Substitutions in a minibinder against a polymerase/histidinol phosphatase domain protein

The target is the polymerase/histidinol phosphatase N-terminal domain-containing protein from Oscillospiraceae.

Target sequence: MKAAYDLHIHSSISPCADDDMTPNNIVNMCLLKGLDVIAVTDHNSCANVQAIVNCAKATSLLVIPGMEIETAEEIHVVCLFPDMQRALEMQNIVYSRLPDIRNNEEVFGRQLILDEKDNLICKEKRLLLTAAAMTVNEVFEIVGNKMGGLAIPAHIDRQANSIISSLGVLPEDIDISCVEISGKNIESTVIAKDFRFKDIKRICSSDAHYLWNIHEREYFIELESLTIKAVIKALGTGK

Starting binder sequence: MISENFVRFVILVINYVMKFLEDSDDDDDDDERRAFLRLLKRVLEVVNPDDDFDEDIKAKIERLIRQLQ

Modelled complex:
């Protein structure tokens, strides 16, 4: 089947995201835009994901547990997990490796944890917009090899926080099956013409921090079924 | 069957479209205009069958659709 997707959406816990990126607003916008599968991938956290899953429960929308991890190299990696248990295990690992820096709302914005009715549960006090003491190699090993998830280098066509701009090349010792391109002009970027991407799957997700930035029904993946397992298989190693 | 959360969401969408119309040059933002037009039409498809949905909100949506066209 052909599924419309957006696998890189931030919620209200990401400090740079709009406070209106609530569980209900995200699900409502994704349904109105005609998306079939999404991932909410907050900076170094999945604390709002269960609420978003609950909001989507009686709908046609598949929600994949995820987070956007910032590695020690300051590379952003979109991580997808086969279930909430794995996402929460990874969140615990990431939290143990974040610097002990408190959030400053005046500088970074609020980090809101909400329930499925969009009520405030609490604020995350630790600044999530920091690099975890984890290499990109460790992230791929844990998420991919140990948890059965998928690690996707984010917005590789950007200068900031991309694996190519930070390392200069794609690492040979990491099995990269899929990369994310940020812009609609993917064919005009140096990355789009790079022969190293010839056999690597490409996705285009929004990196949405505002509801209106969530993608339209324009980007599709071919799936065996509308399931988390099928998405990880379709974008994973061994294409 | 329209929830309070969906009504609040619709109002949020309306406010964003109004801000877009105030701030943008119509000729420079054709893709975004089409996206908002599709979004508002889909909102009407959801709310039109509900006889209890606020008619002033429906009328506002319809007015915004005309302005985007």

All structures and binding outcomes here are computed, and none has been measured.

For predicted binding, is the Ala35Ile/Leu39Asp mutant an upgrade or a downgrade on the starting design?

Result: An upgrade, and it becomes the working design. In the binder's second helix, Ile35 packs against target Glu216, which alanine only grazed. Leu39 lay against target Met29 and Leu32. Asp39 keeps the Leu32 contact and adds a salt bridge to target Lys33 and a hydrogen bond to target Trp212, which may offset the nearby negative charge of Glu216. Binder Val43 also gains contact with Leu32. Neither substitution can be credited alone.

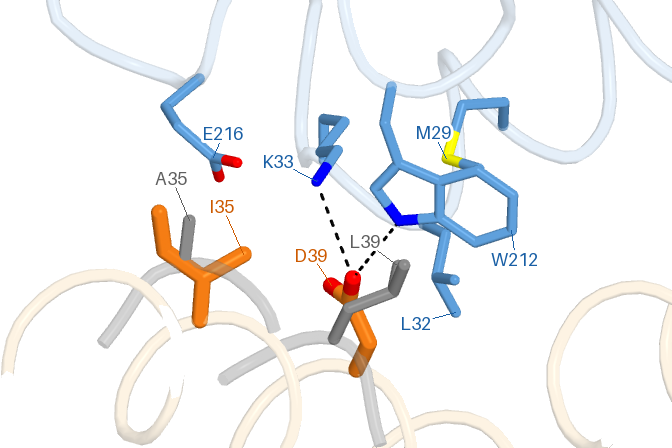
Ala35Ile/Leu39Asp near target Leu32, Lys33, Trp212 and Glu216, with old side chains gray, new ones orange and target residues blue. Dashes in these pictures mark polar contacts in a single prediction; the discussion ignores those that don't recur across predictions.

Would the Arg8Asn mutant be expected to bind less well than the working design?

Result: No, about as well, and it is not kept. Arg8, in the first helix, only brushes target Lys117, and asparagine makes no lasting contact, so there seems little to lose.

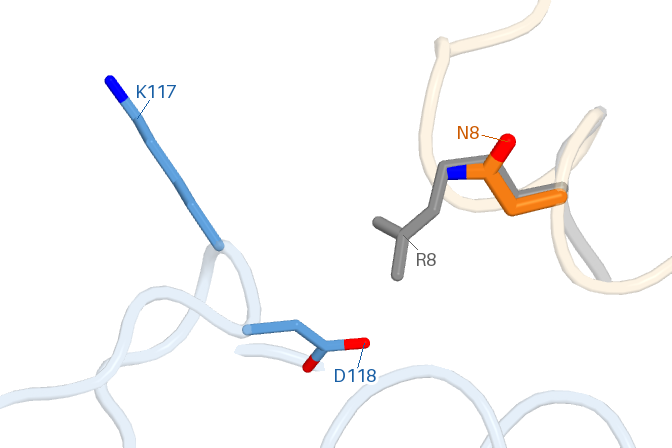
Arg8Asn with target Lys117 and Asp118.

Does Asn5Leu/Ile35Gln/Arg42Gly push predicted affinity up or down?

Result: Sharply down, with no reliable placement on the target. In the working design, Asn5 rests on target Asn24 and Ile35 on target Glu216, while Arg42 packs against target Leu32 and hydrogen-bonds to its backbone. Glycine has no side chain to do either job and tends to loosen helices, though any of the substitutions could contribute.

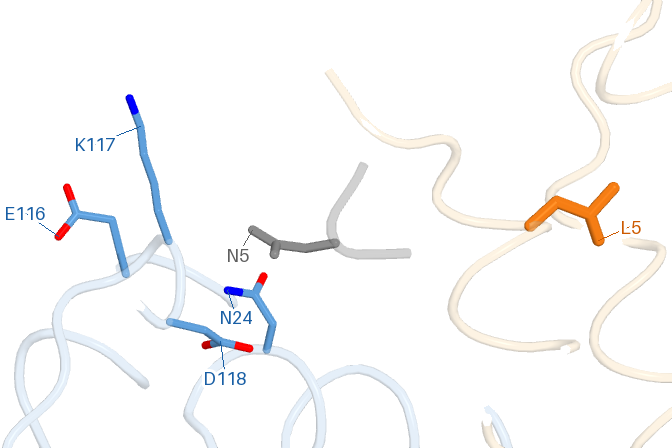
Asn5Leu, overlaid on the earlier design's pose, with target Asn24 and Lys117.

Does the Asp39Pro/Arg42Thr mutant improve predicted binding?

Result: No, it is a large regression. Pro39 loses the bonds to target Lys33 and Trp212 and hardly reaches target Leu32. Thr42 still packs on Leu32 but lacks arginine's hydrogen bond, and binder Val13 loses contact with Trp212. Proline may also distort the second helix.

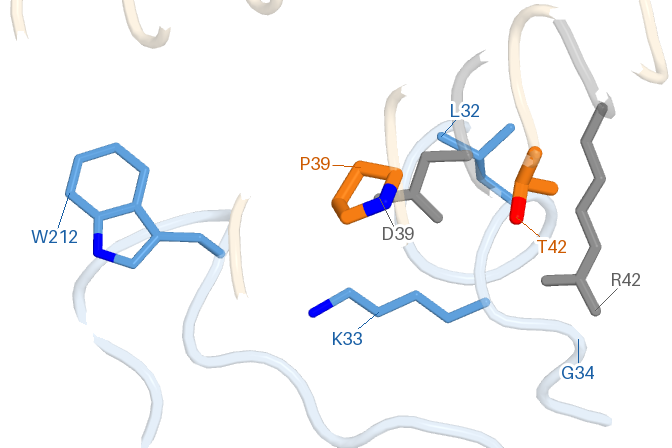
Asp39Pro/Arg42Thr with target Leu32, Lys33 and Trp212.

Is Phe9Trp/Asp39Glu a predicted upgrade or downgrade?

Result: A severe downgrade, leaving no trustworthy binding pose. Phe9, in the first helix, lies against target Asn25, Asn28, Met29 and Leu32, where tryptophan may be too bulky. Glutamate keeps the charge of Asp39 but carries it farther out, perhaps spoiling its fit with target Lys33. The two effects cannot be separated.

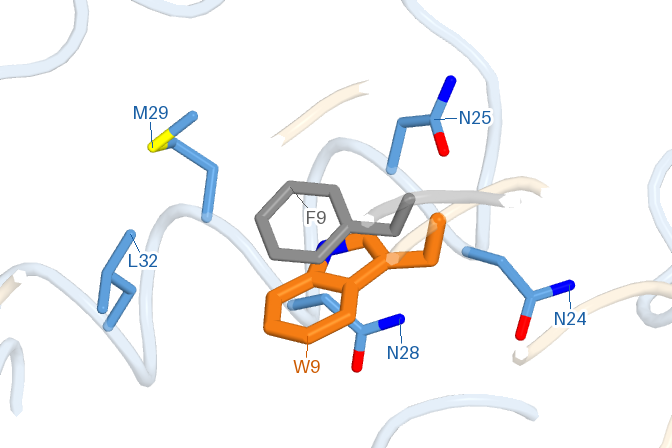
Phe9Trp with target Asn25, Asn28, Met29 and Leu32.

Would Asp39Gln/Val43Ile be expected to bind less well than the working design?

Result: Yes, less well. Both binder positions still pack against target Leu32, but neutral Gln39 has neither the salt bridge to target Lys33 nor the hydrogen bond to target Trp212. Escaping the like charge of target Glu216 apparently does not compensate.

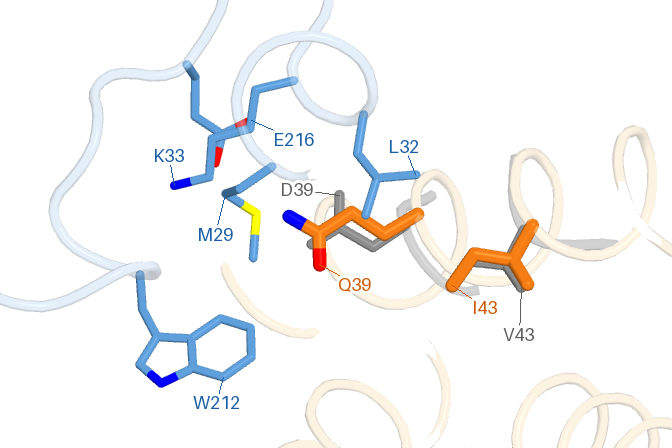
Asp39Gln/Val43Ile with target Leu32, Lys33, Trp212 and Glu216.

Does Val43Ile alone move predicted affinity up or down?

Result: Up, and this becomes the working design. Like valine, Ile43 in the second helix packs against target Leu32, and its extra carbon may cover that hydrophobic side chain more fully. This also points to Asp39Gln as the cause of the previous mutant's decline.

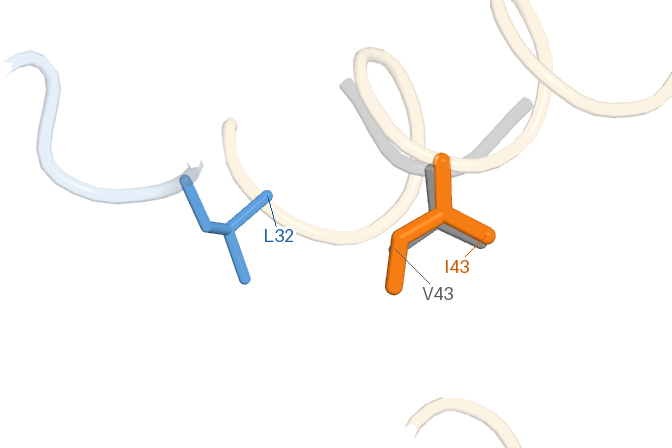
Val43Ile with target Leu32.

Does Tyr16His/Glu32Lys/Arg63Ser represent an improvement in modelled binding?

Result: Yes, an improvement, and all three are carried into the working design. His16, in the first helix, packs against target Trp212 as tyrosine did, with a smaller ring. Binder positions 32 and 63, in the second and third helices, have no stable target contact before or after. The contacts do not explain the gain.

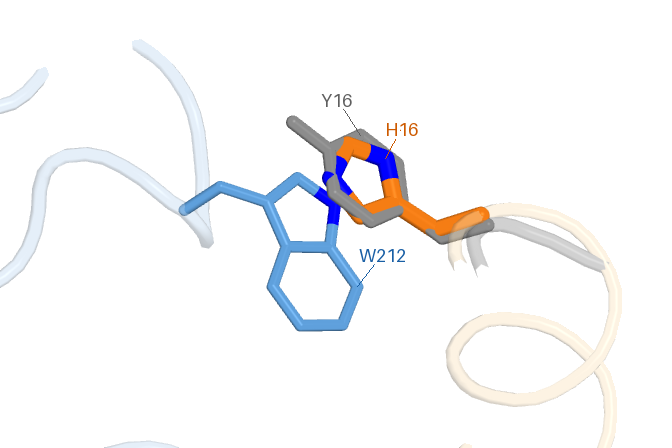
Tyr16His with target Trp212.

For predicted binding, is Leu12Met/Phe36Trp/Asp39Gly an upgrade or a downgrade?

Result: A large downgrade. Binder residue 12 moves from target Asp20 to Asn25 and Leu211. Trp36 packs against target Met29 and Trp212, where phenylalanine only skimmed Trp212, and binder His16 trades Trp212 for a hydrogen bond to Asp20. Gly39 loses the salt bridge to target Lys33 and most of its contact with target Leu32, which may outweigh the new packing.

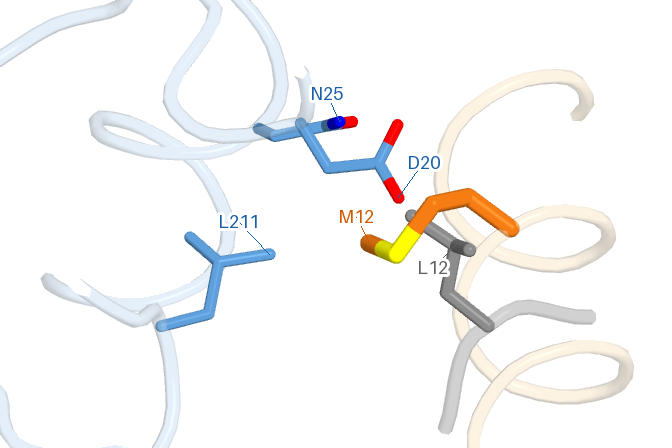
Leu12Met with target Asp20, Asn25 and Leu211.

Would the Asn5Ser/Val7Thr mutant be expected to bind less well?

Result: Yes, less well. In the working design, Asn5 in the first helix touches target Asn24 and hydrogen-bonds to the backbone of target Lys117. The shorter serine keeps only the Asn24 contact, a plausible cause. Binder position 7 has no steady contact either way, though threonine there could affect the helix.

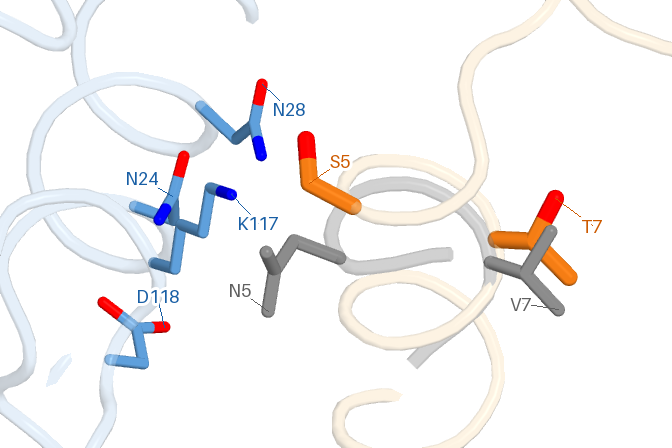
Asn5Ser/Val7Thr with target Asn24, Asn28 and Lys117.

Does Asp52Asn push predicted affinity up or down?

Result: Neither direction, it seems, so the working design stays. This binder loop residue makes no lasting target contact, charged or neutral.

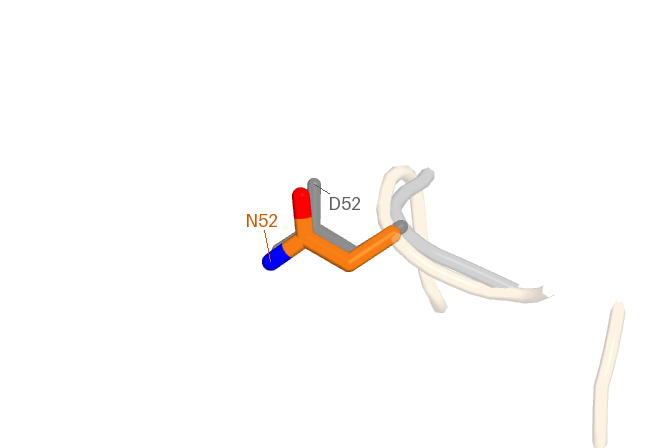
Asp52Asn, with no target residue close enough to draw.

Does Val13Ala/Arg38Glu/Ile43Asn improve predicted binding?

Result: No, it is a major regression, and no dependable pose emerges. Arg38, in the second helix, forms a salt bridge with target Glu216 despite lying near target Lys33, and glutamate would turn that attraction into repulsion. Asn43 would put a polar group where isoleucine covered target Leu32. Binder Val13 only grazed target Trp212, so its direct role is probably smaller.

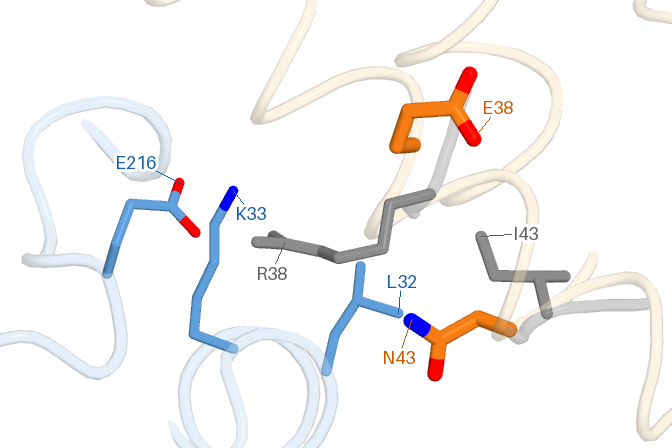
Arg38Glu/Ile43Asn, overlaid on the earlier design's pose, with target Leu32, Lys33 and Glu216.

Is Leu12Phe/His16Phe/Arg42Tyr a predicted upgrade or downgrade?

Result: A steep downgrade. Phe12 keeps leucine's contact with target Asp20 and adds Asn25, Leu211 and Trp212, while Phe16 stays on Trp212. Tyr42 packs against target Leu32 without arginine's hydrogen bond to its backbone. Binder Asp39 gains a hydrogen bond to Trp212 but loses its salt bridge to target Lys33. Broader aromatic packing appears not to make up for the lost bonds.

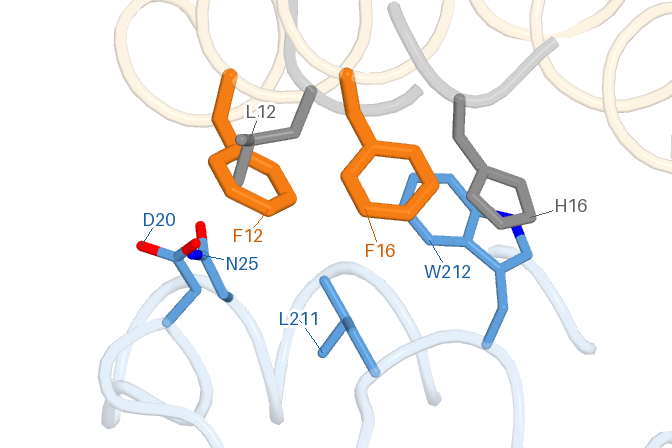
Leu12Phe/His16Phe with target Asp20, Asn25, Leu211 and Trp212.

Would Phe9Arg/Asp39Tyr/Arg42Met be expected to bind less well than the working design?

Result: Yes, far less well, with no credible pose. Arg9 would bring a charge to the hydrophobic target Met29 and Leu32, where phenylalanine sat. Tyr39 cannot form aspartate's salt bridge to target Lys33, and the Met42 side chain cannot donate a hydrogen bond to the Leu32 backbone. Any of these could be responsible.

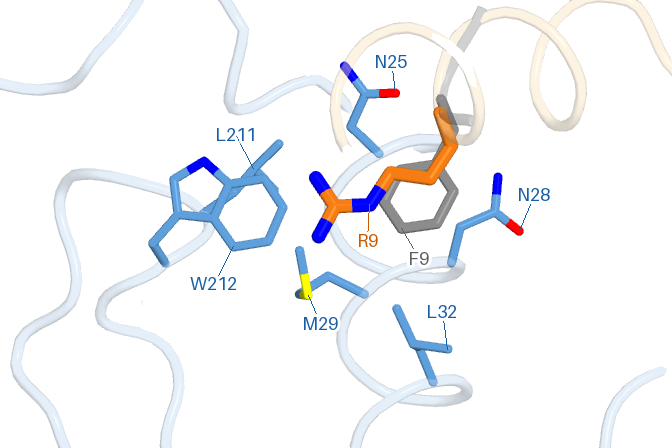
Phe9Arg, overlaid on the earlier design's pose, with target Asn25, Asn28, Met29 and Leu32.

Does Asn5Ser/Asp39Leu/Lys41Gln send modelled affinity up or down?

Result: Down. Ser5 hydrogen-bonds to target Asn28 in place of the Lys117 backbone. Leu39, the starting residue, returns to target Met29 and gives up Leu32 and the Lys33 salt bridge. Binder position 41 has no steady contact before or after. The two lost bonds are the likely costs, although binder His16 gains one to target Asp20.

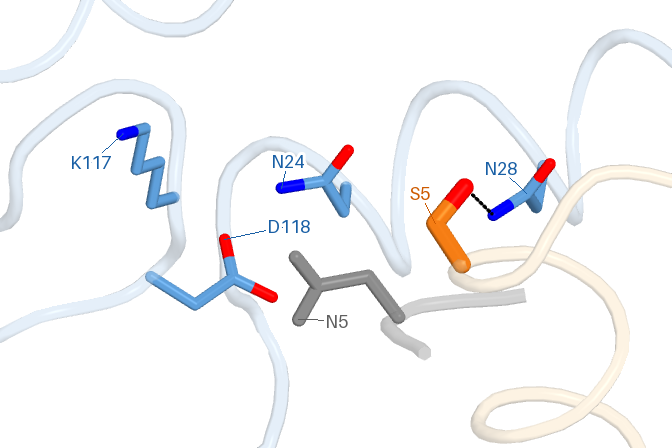
Asn5Ser with target Asn24, Asn28 and Lys117.

Does Asp23Glu represent an improvement in predicted binding?

Result: No, it is neither better nor worse, and is not adopted. The substitution preserves the charge at a first-helix position with no persistent target contact.

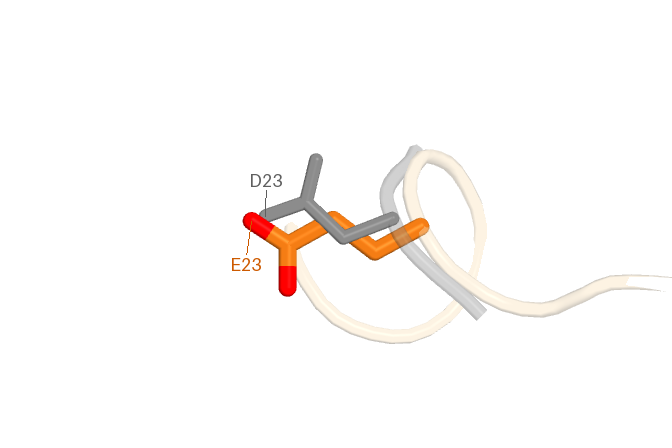
Asp23Glu, with no target residue near enough to show.

For predicted binding, is Leu12Pro/Ile35Arg/Arg38Glu an upgrade or a downgrade?

Result: A downgrade, and the binder shifts on the target. Pro12 still touches target Asp20 but may strain the first helix. Arg35 only skims target Trp212, Asn213, Ile214 and Glu216, where isoleucine packed on Glu216. Glu38 faces Glu216 with a like charge instead of a salt bridge, and binder Arg42 loses its hydrogen bond to target Leu32. New contacts from binder His16 and Lys32 seem insufficient to compensate.

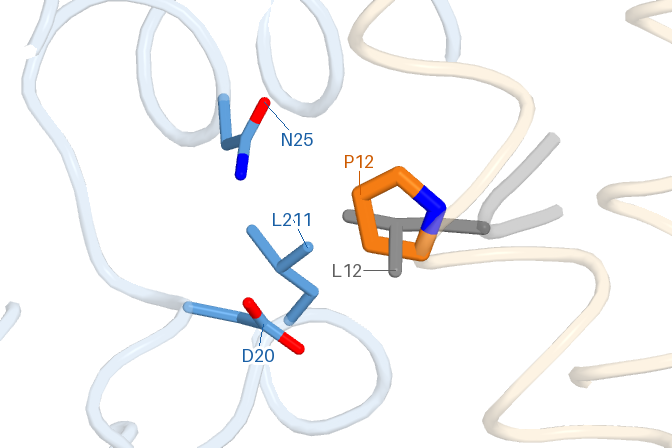
Leu12Pro with target Asp20, Asn25 and Leu211.

The best design carries Tyr16His/Glu32Lys/Ala35Ile/Leu39Asp/Val43Ile/Arg63Ser. It is predicted to bind far better than the start, with a confidently modelled interface.

Final binder sequence: MISENFVRFVILVINHVMKFLEDSDDDDDDDKRRIFLRDLKRILEVVNPDDDFDEDIKAKIESLIRQLQ

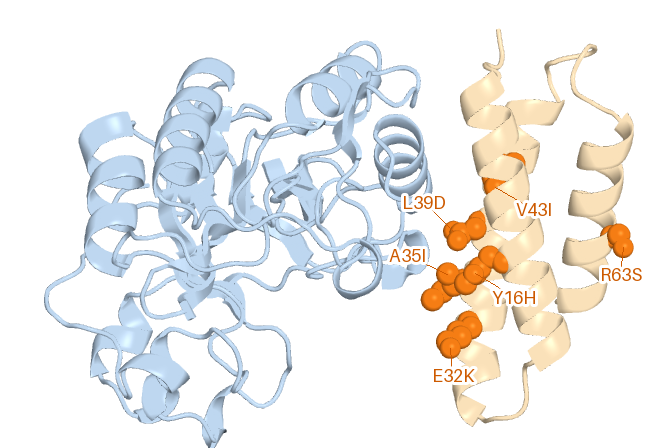
The final complex, with the target pale blue, the binder pale orange and side chains that differ from the start as orange spheres.

The predictions favor a binder that surrounds target Leu32 with packing and places polar partners around it. On the second helix, that means isoleucine at 43 against Leu32, aspartate at 39 for target Lys33, and arginine at 42 for the Leu32 backbone. Isoleucine at 35 and arginine at 38 both meet target Glu216. On the first helix, the favored design has phenylalanine at 9 across target Asn25, Asn28, Met29 and Leu32, asparagine at 5 for the Lys117 backbone, leucine at 12 beside Asp20, and histidine at 16 against Trp212.

The predictions argue against replacing binder Phe9, Asp39 or Arg42, reversing the charge of Arg38, putting proline in the interface helices, or adding bulk at the expense of polar bonds. These cautions come from combined substitutions, so individual blame is uncertain. The substitutions tried at binder positions 8, 23 and 52, which have little or no target contact, leave predicted binding about the same.